Shaping a nanobody against a Deinococcus RNA-binding protein

The surface this nanobody covers on its target, an RNA-binding protein from Deinococcus, runs from an acidic loop across a helix to a loop rich in arginine and lysine. Several hydrophobic side chains lie among the charges.

Target sequence: MTGRARRAADTVRPAPQEERGDVQDTIDLQDFLKLRGVVETGGEAKFRVQGGEVRLNGEVETRRRKKLRRGDVVEYAGHVLKVDF

Starting nanobody sequence: EVQLVESGGGVVQPGGSLRLSCAASGFSLSKQQLYWYRQAAGIERELIAAIFRSGVAAYVDSVKGRFTISRDNSENTMYLQMNSLRAEDTGLYYCARRSEDDDDDSDDDDFDSWGQGTLVTVSS

The predicted pose of the binder on its target:
Amino acid sequence: MTGRARRAADTVRPAPQEERGDVQDTIDLQDFLKLRGVVETGGEAKFRVQGGEVRLNGEVETRRRKKLRRGDVVEYAGHVLKVDF
Amino acid sequence: EVQLVESGGGVVQPGGSLRLSCAASGFSLSKQQLYWYRQAAGIERELIAAIFRSGVAAYVDSVKGRFTISRDNSENTMYLQMNSLRAEDTGLYYCARRSEDDDDDSDDDDFDSWGQGTLVTVSS
């Protein structure tokens, strides 16, 4: 725990880059959950998201095609997943 | 008409490599968000990789470090380089473009188009 970093893994939340004037990459919430391996199928992603089990930036998100951006935080099933691409 | 055509599949031994191609027509691949999926027999298609509009790529854990997605805009083609292939990589591989404009409703088909797929068989 005493790592060089004062919870260093946490302290470098890539500050949302203020140069986001160009096209920012996005991913559907359903695809993000699949990419991160917390759901296995699109049907599972749909069921869980539409069932209100997923939070985006602290708020329940029920649209499985909600566009996520770098810096967004998704909470599901005890995981806290930051969009970091 | 928008089309994506996969090619490059084949039979390969475990540990081998293949490079798949996804040739696009009817639209430019430049600055498009594109995906690779695969489907083993009797299983739902699974997402394995994405390339974003910026050119950044993301992968599911089971292929990370072994597969590399890239794009050649001058040939209007996306590629999937597959190394260290395993038996569980066997399946039909599809490329796809997800519609970014419509967030609504559609139950199954979240994509503008699917190709026919290209078969990869990893046999021991």
């Amino acid at each position: 725990m005493t790592g060089r970093a004062r919870r260093a893994a946490d302290t470098v939340r890539p500050a949302p880059q203020e140069e986001r004037g160009d096209v920012q990459d996005t991913i559907d919430l359903q695809d993000f959950l699949k990419l991160r391996g917390v759901v296995e199928t699109g049907g599972e992603a749909k069921f869980r998201v539409q069932g209100g089990e997923v939070r985006l930036n602290g708020e329940v998100e029920t649209r499985r095609r909600k566009k996520l951006r770098r810096g967004d935080v998704v909470e599901y099933a005890g995981h806290v997943l930051k969009v970091d691409f | 008409e928008v089309q994506l055509v996969e090619s490059g599949g084949g039979v390969v031994q475990p540990g081998g490599s293949l490079r798949l191609s996804c040739a696009a027509s009817g639209f430019s691949l430049s600055k498009q968000q594109l995906y690779w999926y695969r489907q083993a027999a009797g299983i739902e298609r699974e997402l394995i990789a994405a390339i974003f509009r910026s050119g950044v790529a993301a992968y599911v854990d089971s292929v990370k470090g072994r597969f590399t997605i890239s794009r050649d805009n001058s040939e209007n083609t996306m590629y999937l380089q597959m190394n260290s292939l395993r038996a569980e990589d066997t399946g039909l591989y599809y490329c796809a473009r997800r519609s970014e404009d419509d967030d609504d409703d559609s139950d199954d088909d979240d994509f503008d188009s699917w190709g026919q797929g290209t078969l990869v068989t990893v046999s021991s």

All structures here are computed, and so is every verdict on whether a swap strengthens, weakens or maintains binding. Numbering is sequential along each chain and follows no antibody scheme. Each step alters the running best, and its swaps are kept only if the variant ranks higher.

Step 1 swaps R to Q at position 98, in the binder's CDR3 loop, and the variant ranks lower. R98 forms salt bridges with target D28 and D31, although it lies near the target's positive K34 and R65. Glutamine offers only a hydrogen bond to D28. The pose shifts and gains hydrogen bonds elsewhere, but these apparently cannot replace the charge pairing.

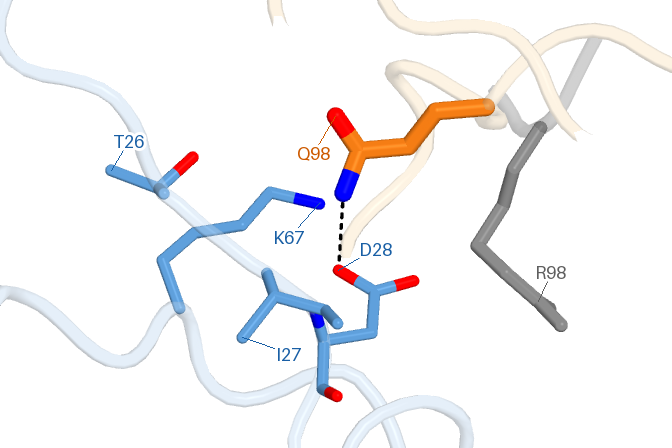
R to Q at position 98, with the old side chain gray, the new one orange, and target T26, I27, D28 and K67 blue. Only one of the repeated predictions is pictured each time, with dashes for its possible hydrogen bonds; the discussion ignores those that don't recur across predictions.

In step 2, Y to F at position 35, in CDR1, leaves the ranking about the same. Both rings rest against target D31, but only tyrosine has a hydroxyl to hydrogen bond with it. That bond seems to add little, and Y35 stays.

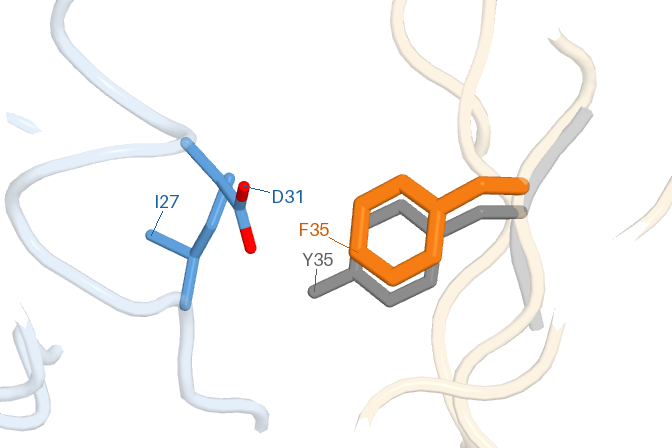
Y to F at position 35, beside target I27 and D31.

Step 3 combines three CDR3 swaps: S to T at position 99, D to A at position 107 and D to L at position 109. The result ranks far lower. D107 loses its salt bridge with target K46, and the alanine merely grazes target R65. Positions 99 and 109 have no lasting contact before or after. As the pose moves, binder Y35 stops packing against target D31 and binder Y37 loses its hydrogen bond to target K34. No single swap can be blamed.

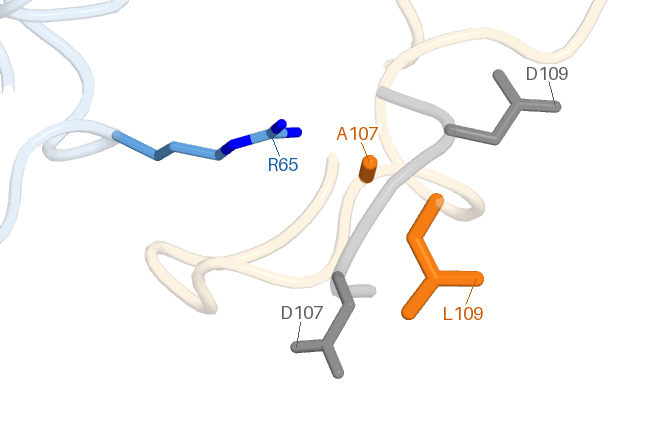
D to A at position 107 and D to L at position 109, with target R65.

With F to Y at position 52, in CDR2, step 4 ranks lower. Either ring lies against target D25, I27 and F85, so the contacts do not explain the drop. The added hydroxyl may be awkward to accommodate in this partly hydrophobic spot.

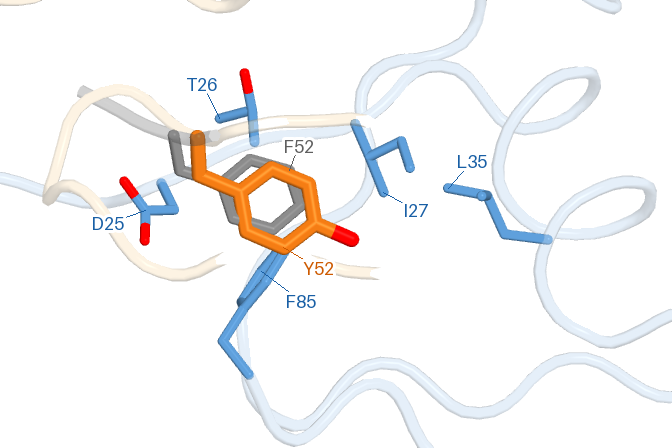
F to Y at position 52, among target D25, T26, I27, L35 and F85.

Step 5 swaps F to L at position 52 and ranks higher. Leucine keeps the packing against target D25 and F85 while giving up I27. Since less contact accompanies a better result, a smaller, nonaromatic hydrophobic side chain may simply fit more comfortably. L52 enters the running best.

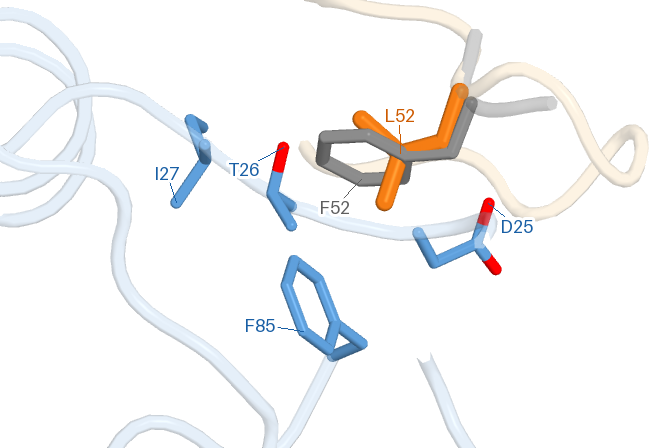
F to L at position 52, among target D25, T26, I27 and F85.

Y to K at position 35, in CDR1, gives step 6 a higher rank. Tyrosine's packing and hydrogen bond with target D31 give way to a salt bridge, and the pose shifts. Binder R98 releases D31, and binder Y37 loses its hydrogen bond to target K34. Meanwhile, binder L47 trades packing against K34 for a backbone hydrogen bond, and binder D109 pairs with target R64. A positive partner seems to suit D31 better than either aromatic ring, and K35 is carried forward.

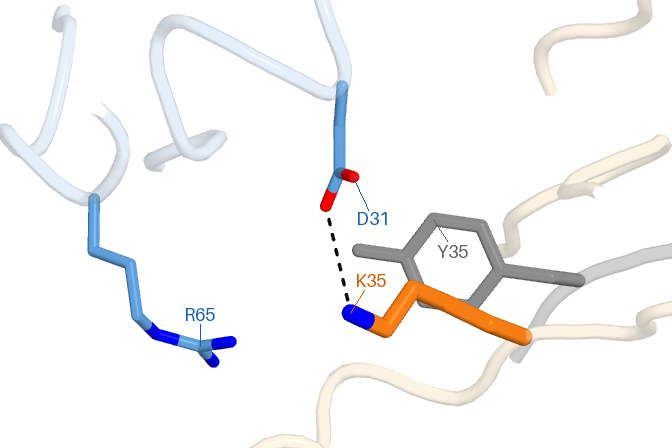
Y to K at position 35, with target D31 and R65.

Step 7 changes D to N at position 105, in CDR3, and the ranking holds level. Asparagine still leans on target R63 but cannot form aspartate's salt bridge with it. That charge pair appears dispensable, perhaps because its attraction is largely offset by the cost of displacing water.

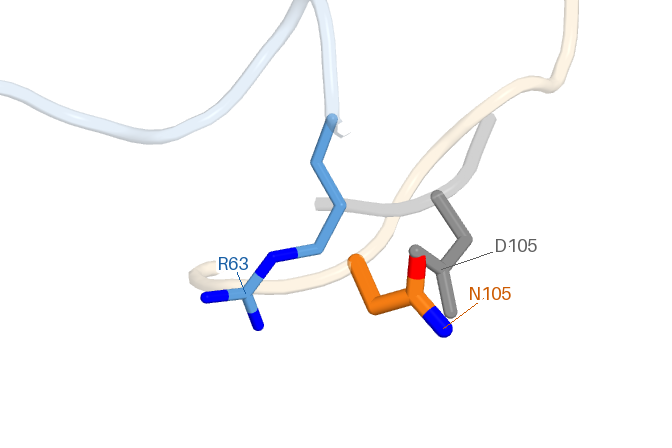
D to N at position 105, next to target R63.

Step 8 brings together L to S at position 52 and A to W at position 58, both in CDR2, with R to Y at position 98. This variant ranks lower. Serine gains a hydrogen bond to target D25 but leaves F85. Tryptophan reaches target I27 and F85 as well as L35, which alanine already touches. Tyrosine packs against target D28 and D31 and hydrogen bonds to the latter, but forfeits the salt bridge with D28. Losing R98 may be costly, as in step 1, though the accompanying swaps and a shifted pose leave the cause open.

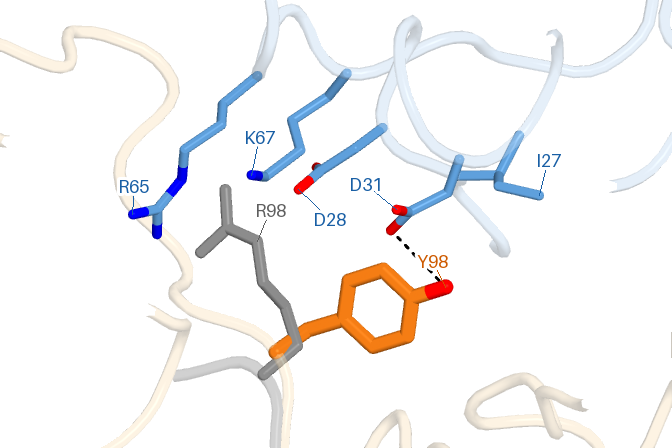
R to Y at position 98, with target I27, D28, D31, R65 and K67.

After Q to R at position 33, in CDR1, step 9 ranks about the same. Glutamine's hydrogen bond to the backbone of target T26 is exchanged for a salt bridge with target D28, and the pose shifts. Arginine also presses against the positive target K67, so gains and penalties may cancel.

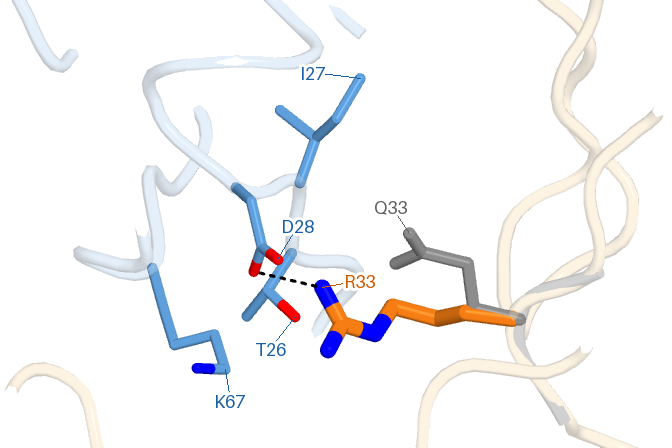
Q to R at position 33, near target T26, I27, D28 and K67.

Step 10 alters CDR3 with D to S at position 103, D to N at position 105 and F to P at position 111. The ranking is essentially unchanged. Position 103 goes from no stable contact to brushing target R65, N105 again lacks the salt bridge with target R63, and proline abandons phenylalanine's packing against R65. Neither lost contact looks essential.

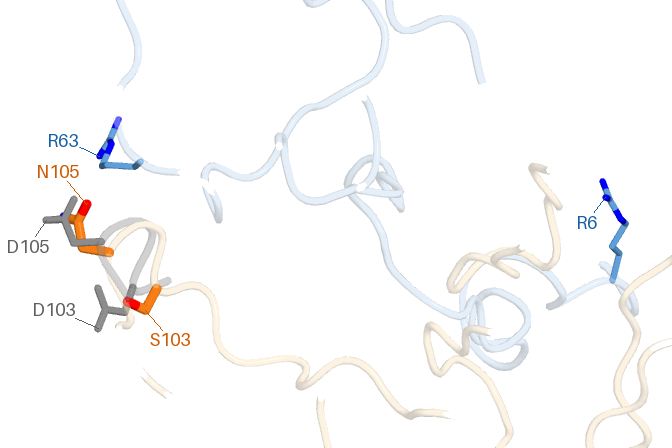
D to N at position 105 and D to S at position 103, with target R6 and R63.

In step 11, L to F at position 52 joins two CDR3 swaps, D to E at position 104 and D to P at position 108, and the design ranks lower. Phenylalanine regains target I27, glutamate preserves the salt bridges with target R63 and K66, and proline makes a backbone hydrogen bond to target R65. However, binder S54 loses its hydrogen bonds to target D25. The result agrees with the earlier preference for leucine without isolating it.

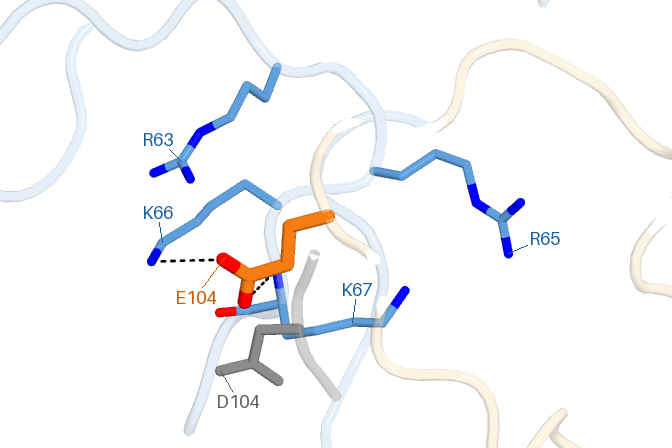
D to E at position 104, beside target R63, R65, K66 and K67.

Step 12, F to L at position 111 in CDR3, ranks on a par with the running best. Leucine rests against target R65 as phenylalanine does, which suggests that this contact needs no aromatic ring.

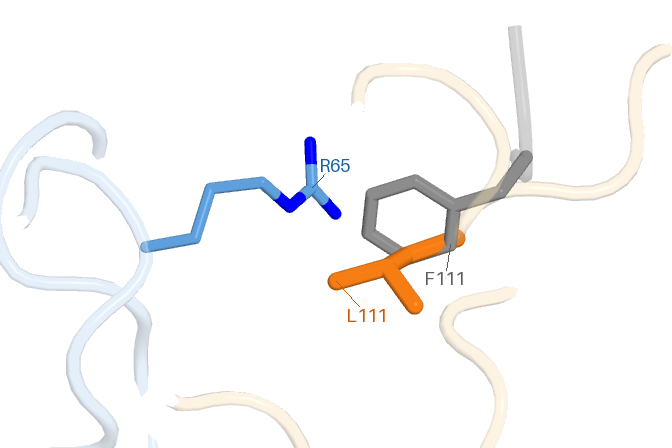
F to L at position 111, beside target R65.

Swapping D to E at position 105 in step 13 makes no real difference to the rank. The longer acid keeps both the packing and the salt bridge with target R63, whose flexible side chain can probably accommodate either length.

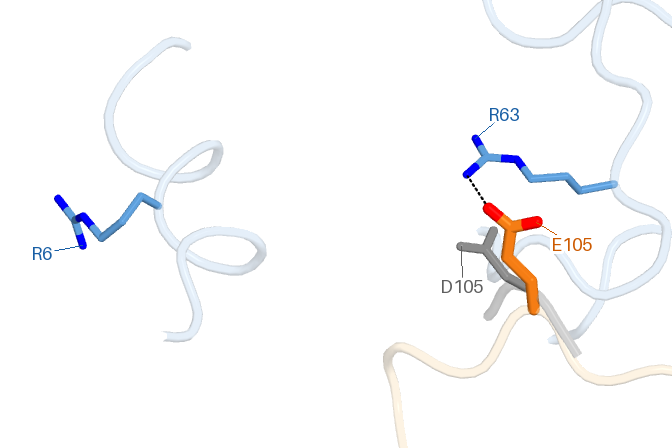
D to E at position 105, with target R6 and R63.

Step 14 swaps L to D at position 52 and ranks far lower. No reliable binding arrangement is predicted, so the new contacts are unknown. Leucine sits against target D25 and F85, and an aspartate there would plausibly repel the first while offering the second little hydrophobic surface.

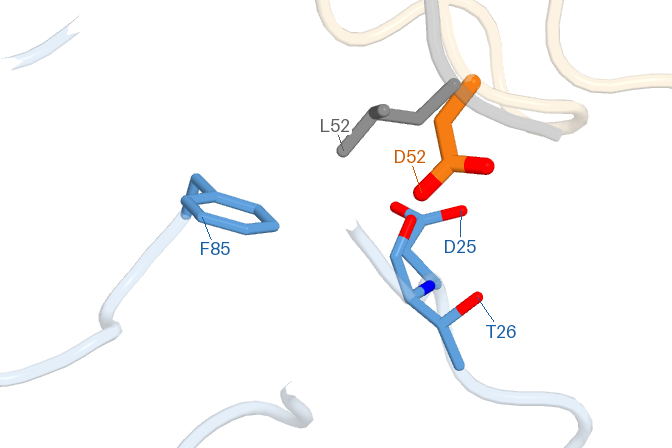
D in place of L at position 52, overlaid on the earlier pose with target D25, T26 and F85.

S to N at position 54, in CDR2, sends step 15 far lower in the ranking. Serine hydrogen bonds to target D25 through both backbone and side chain. Asparagine loses these bonds and only skims target R70. The close approach to D25 probably depends on serine's small size and the placement of its hydroxyl.

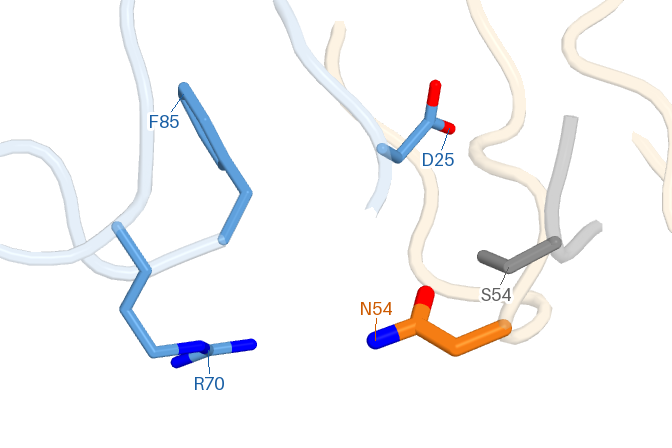
S to N at position 54, with target D25, R70 and F85.

Step 16 changes F to Q at position 111, and the rank stays about level. Contact with target R65 becomes faint, while binder E100 gains a salt bridge with target K67. That bridge might compensate, but the earlier leucine and proline variants suggest that position 111 is simply tolerant.

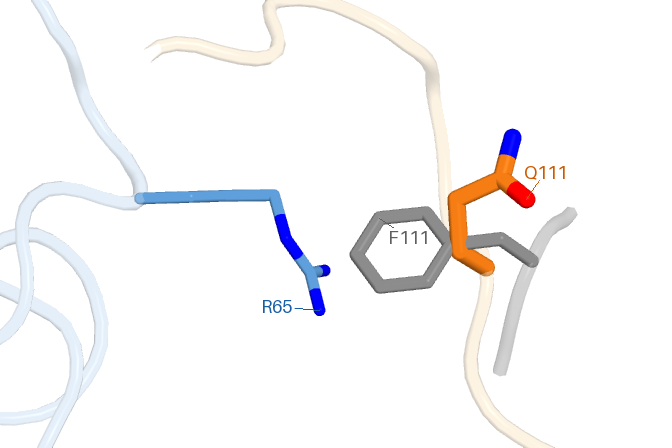
F to Q at position 111, near target R65.

Step 17 combines K to Y at position 35 with the CDR3 swaps D to T at position 102 and D to N at position 105. It ranks lower. Tyrosine returns to packing and hydrogen bonding with target D31, whose salt bridge passes back to binder R98 in a shifted pose. Position 102 loses a glancing contact with target K67, and position 105 lets go of target R63. Given steps 6 and 7, losing K35 is the likeliest cause, though the other swaps may contribute.

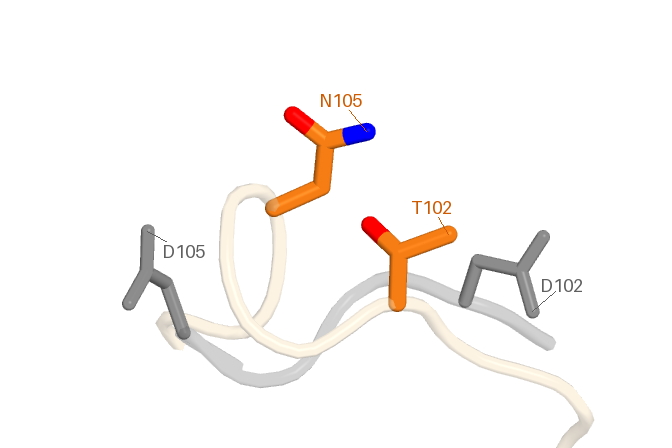
D to N at position 105 and D to T at position 102, with no target residue near enough to draw.

In step 18, V to W at position 56, in CDR2, ranks about equally. Valine only brushes target D25 and F85, whereas tryptophan settles against F85 and the pose moves. The extra bulk brings no clear predicted benefit, so V56 remains.

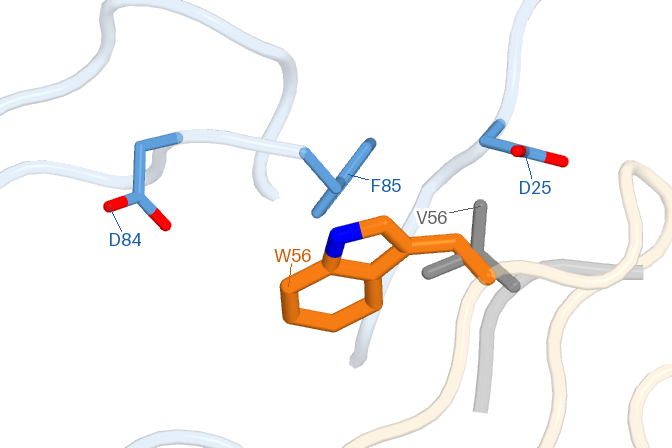
V to W at position 56, with target D25, D84 and F85.

Step 19 swaps A to M at position 58 in CDR2, along with D to S at position 108 and D to E at position 110 in CDR3. The variant ranks higher. Methionine keeps alanine's contact with target L35 and extends to target I27, plausibly covering this hydrophobic patch more fully. Serine replaces aspartate's faint contacts with target R64 and R65 with a backbone hydrogen bond to R65. Position 110 has no persistent contact either way. The credit cannot be divided, and all three swaps are kept.

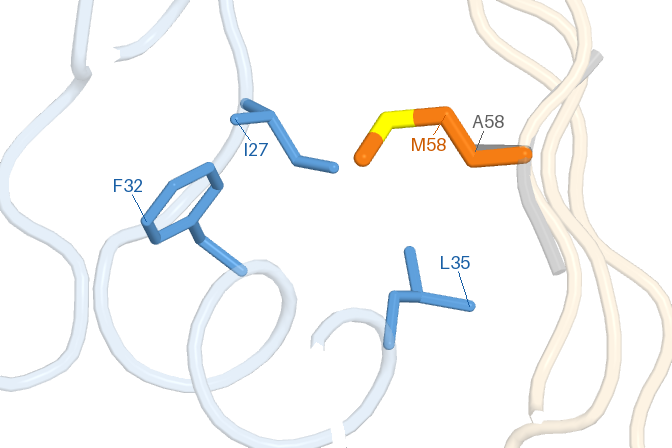
A to M at position 58, beside target I27, F32 and L35.

The best design overall ranks far higher than the start and has a confidently predicted interface. It carries K35, L52, M58, S108 and E110.

Final nanobody sequence: EVQLVESGGGVVQPGGSLRLSCAASGFSLSKQQLKWYRQAAGIERELIAAILRSGVAMYVDSVKGRFTISRDNSENTMYLQMNSLRAEDTGLYYCARRSEDDDDDSDSDEFDSWGQGTLVTVSS

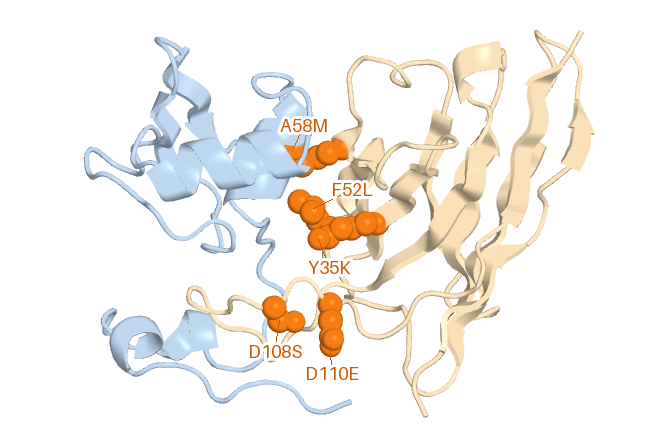
The whole final complex, with the target pale blue, the binder pale orange and the side chains that differ from the start as orange spheres.

Against this target, the predictions favor a binder that gives the aspartates of the site suitable partners. Lysine at position 35 pairs with target D31, arginine at 98 pairs with target D28, and a small serine at 54 hydrogen bonds to target D25. Beside these polar anchors, they favor nonaromatic hydrophobic side chains: leucine at 52 against target D25 and F85 and, less certainly, methionine at 58 against target I27 and L35.

The favored design also lays an acidic CDR3 along target R63 to K67, using salt bridges and backbone hydrogen bonds, although binder positions 105 and 111 tolerate change. The predictions argue against an aromatic ring or especially an acid at 52, asparagine at 54, and removal of the positive charge at 35 or 98. They also counsel caution in replacing several CDR3 acids with hydrophobic residues at once.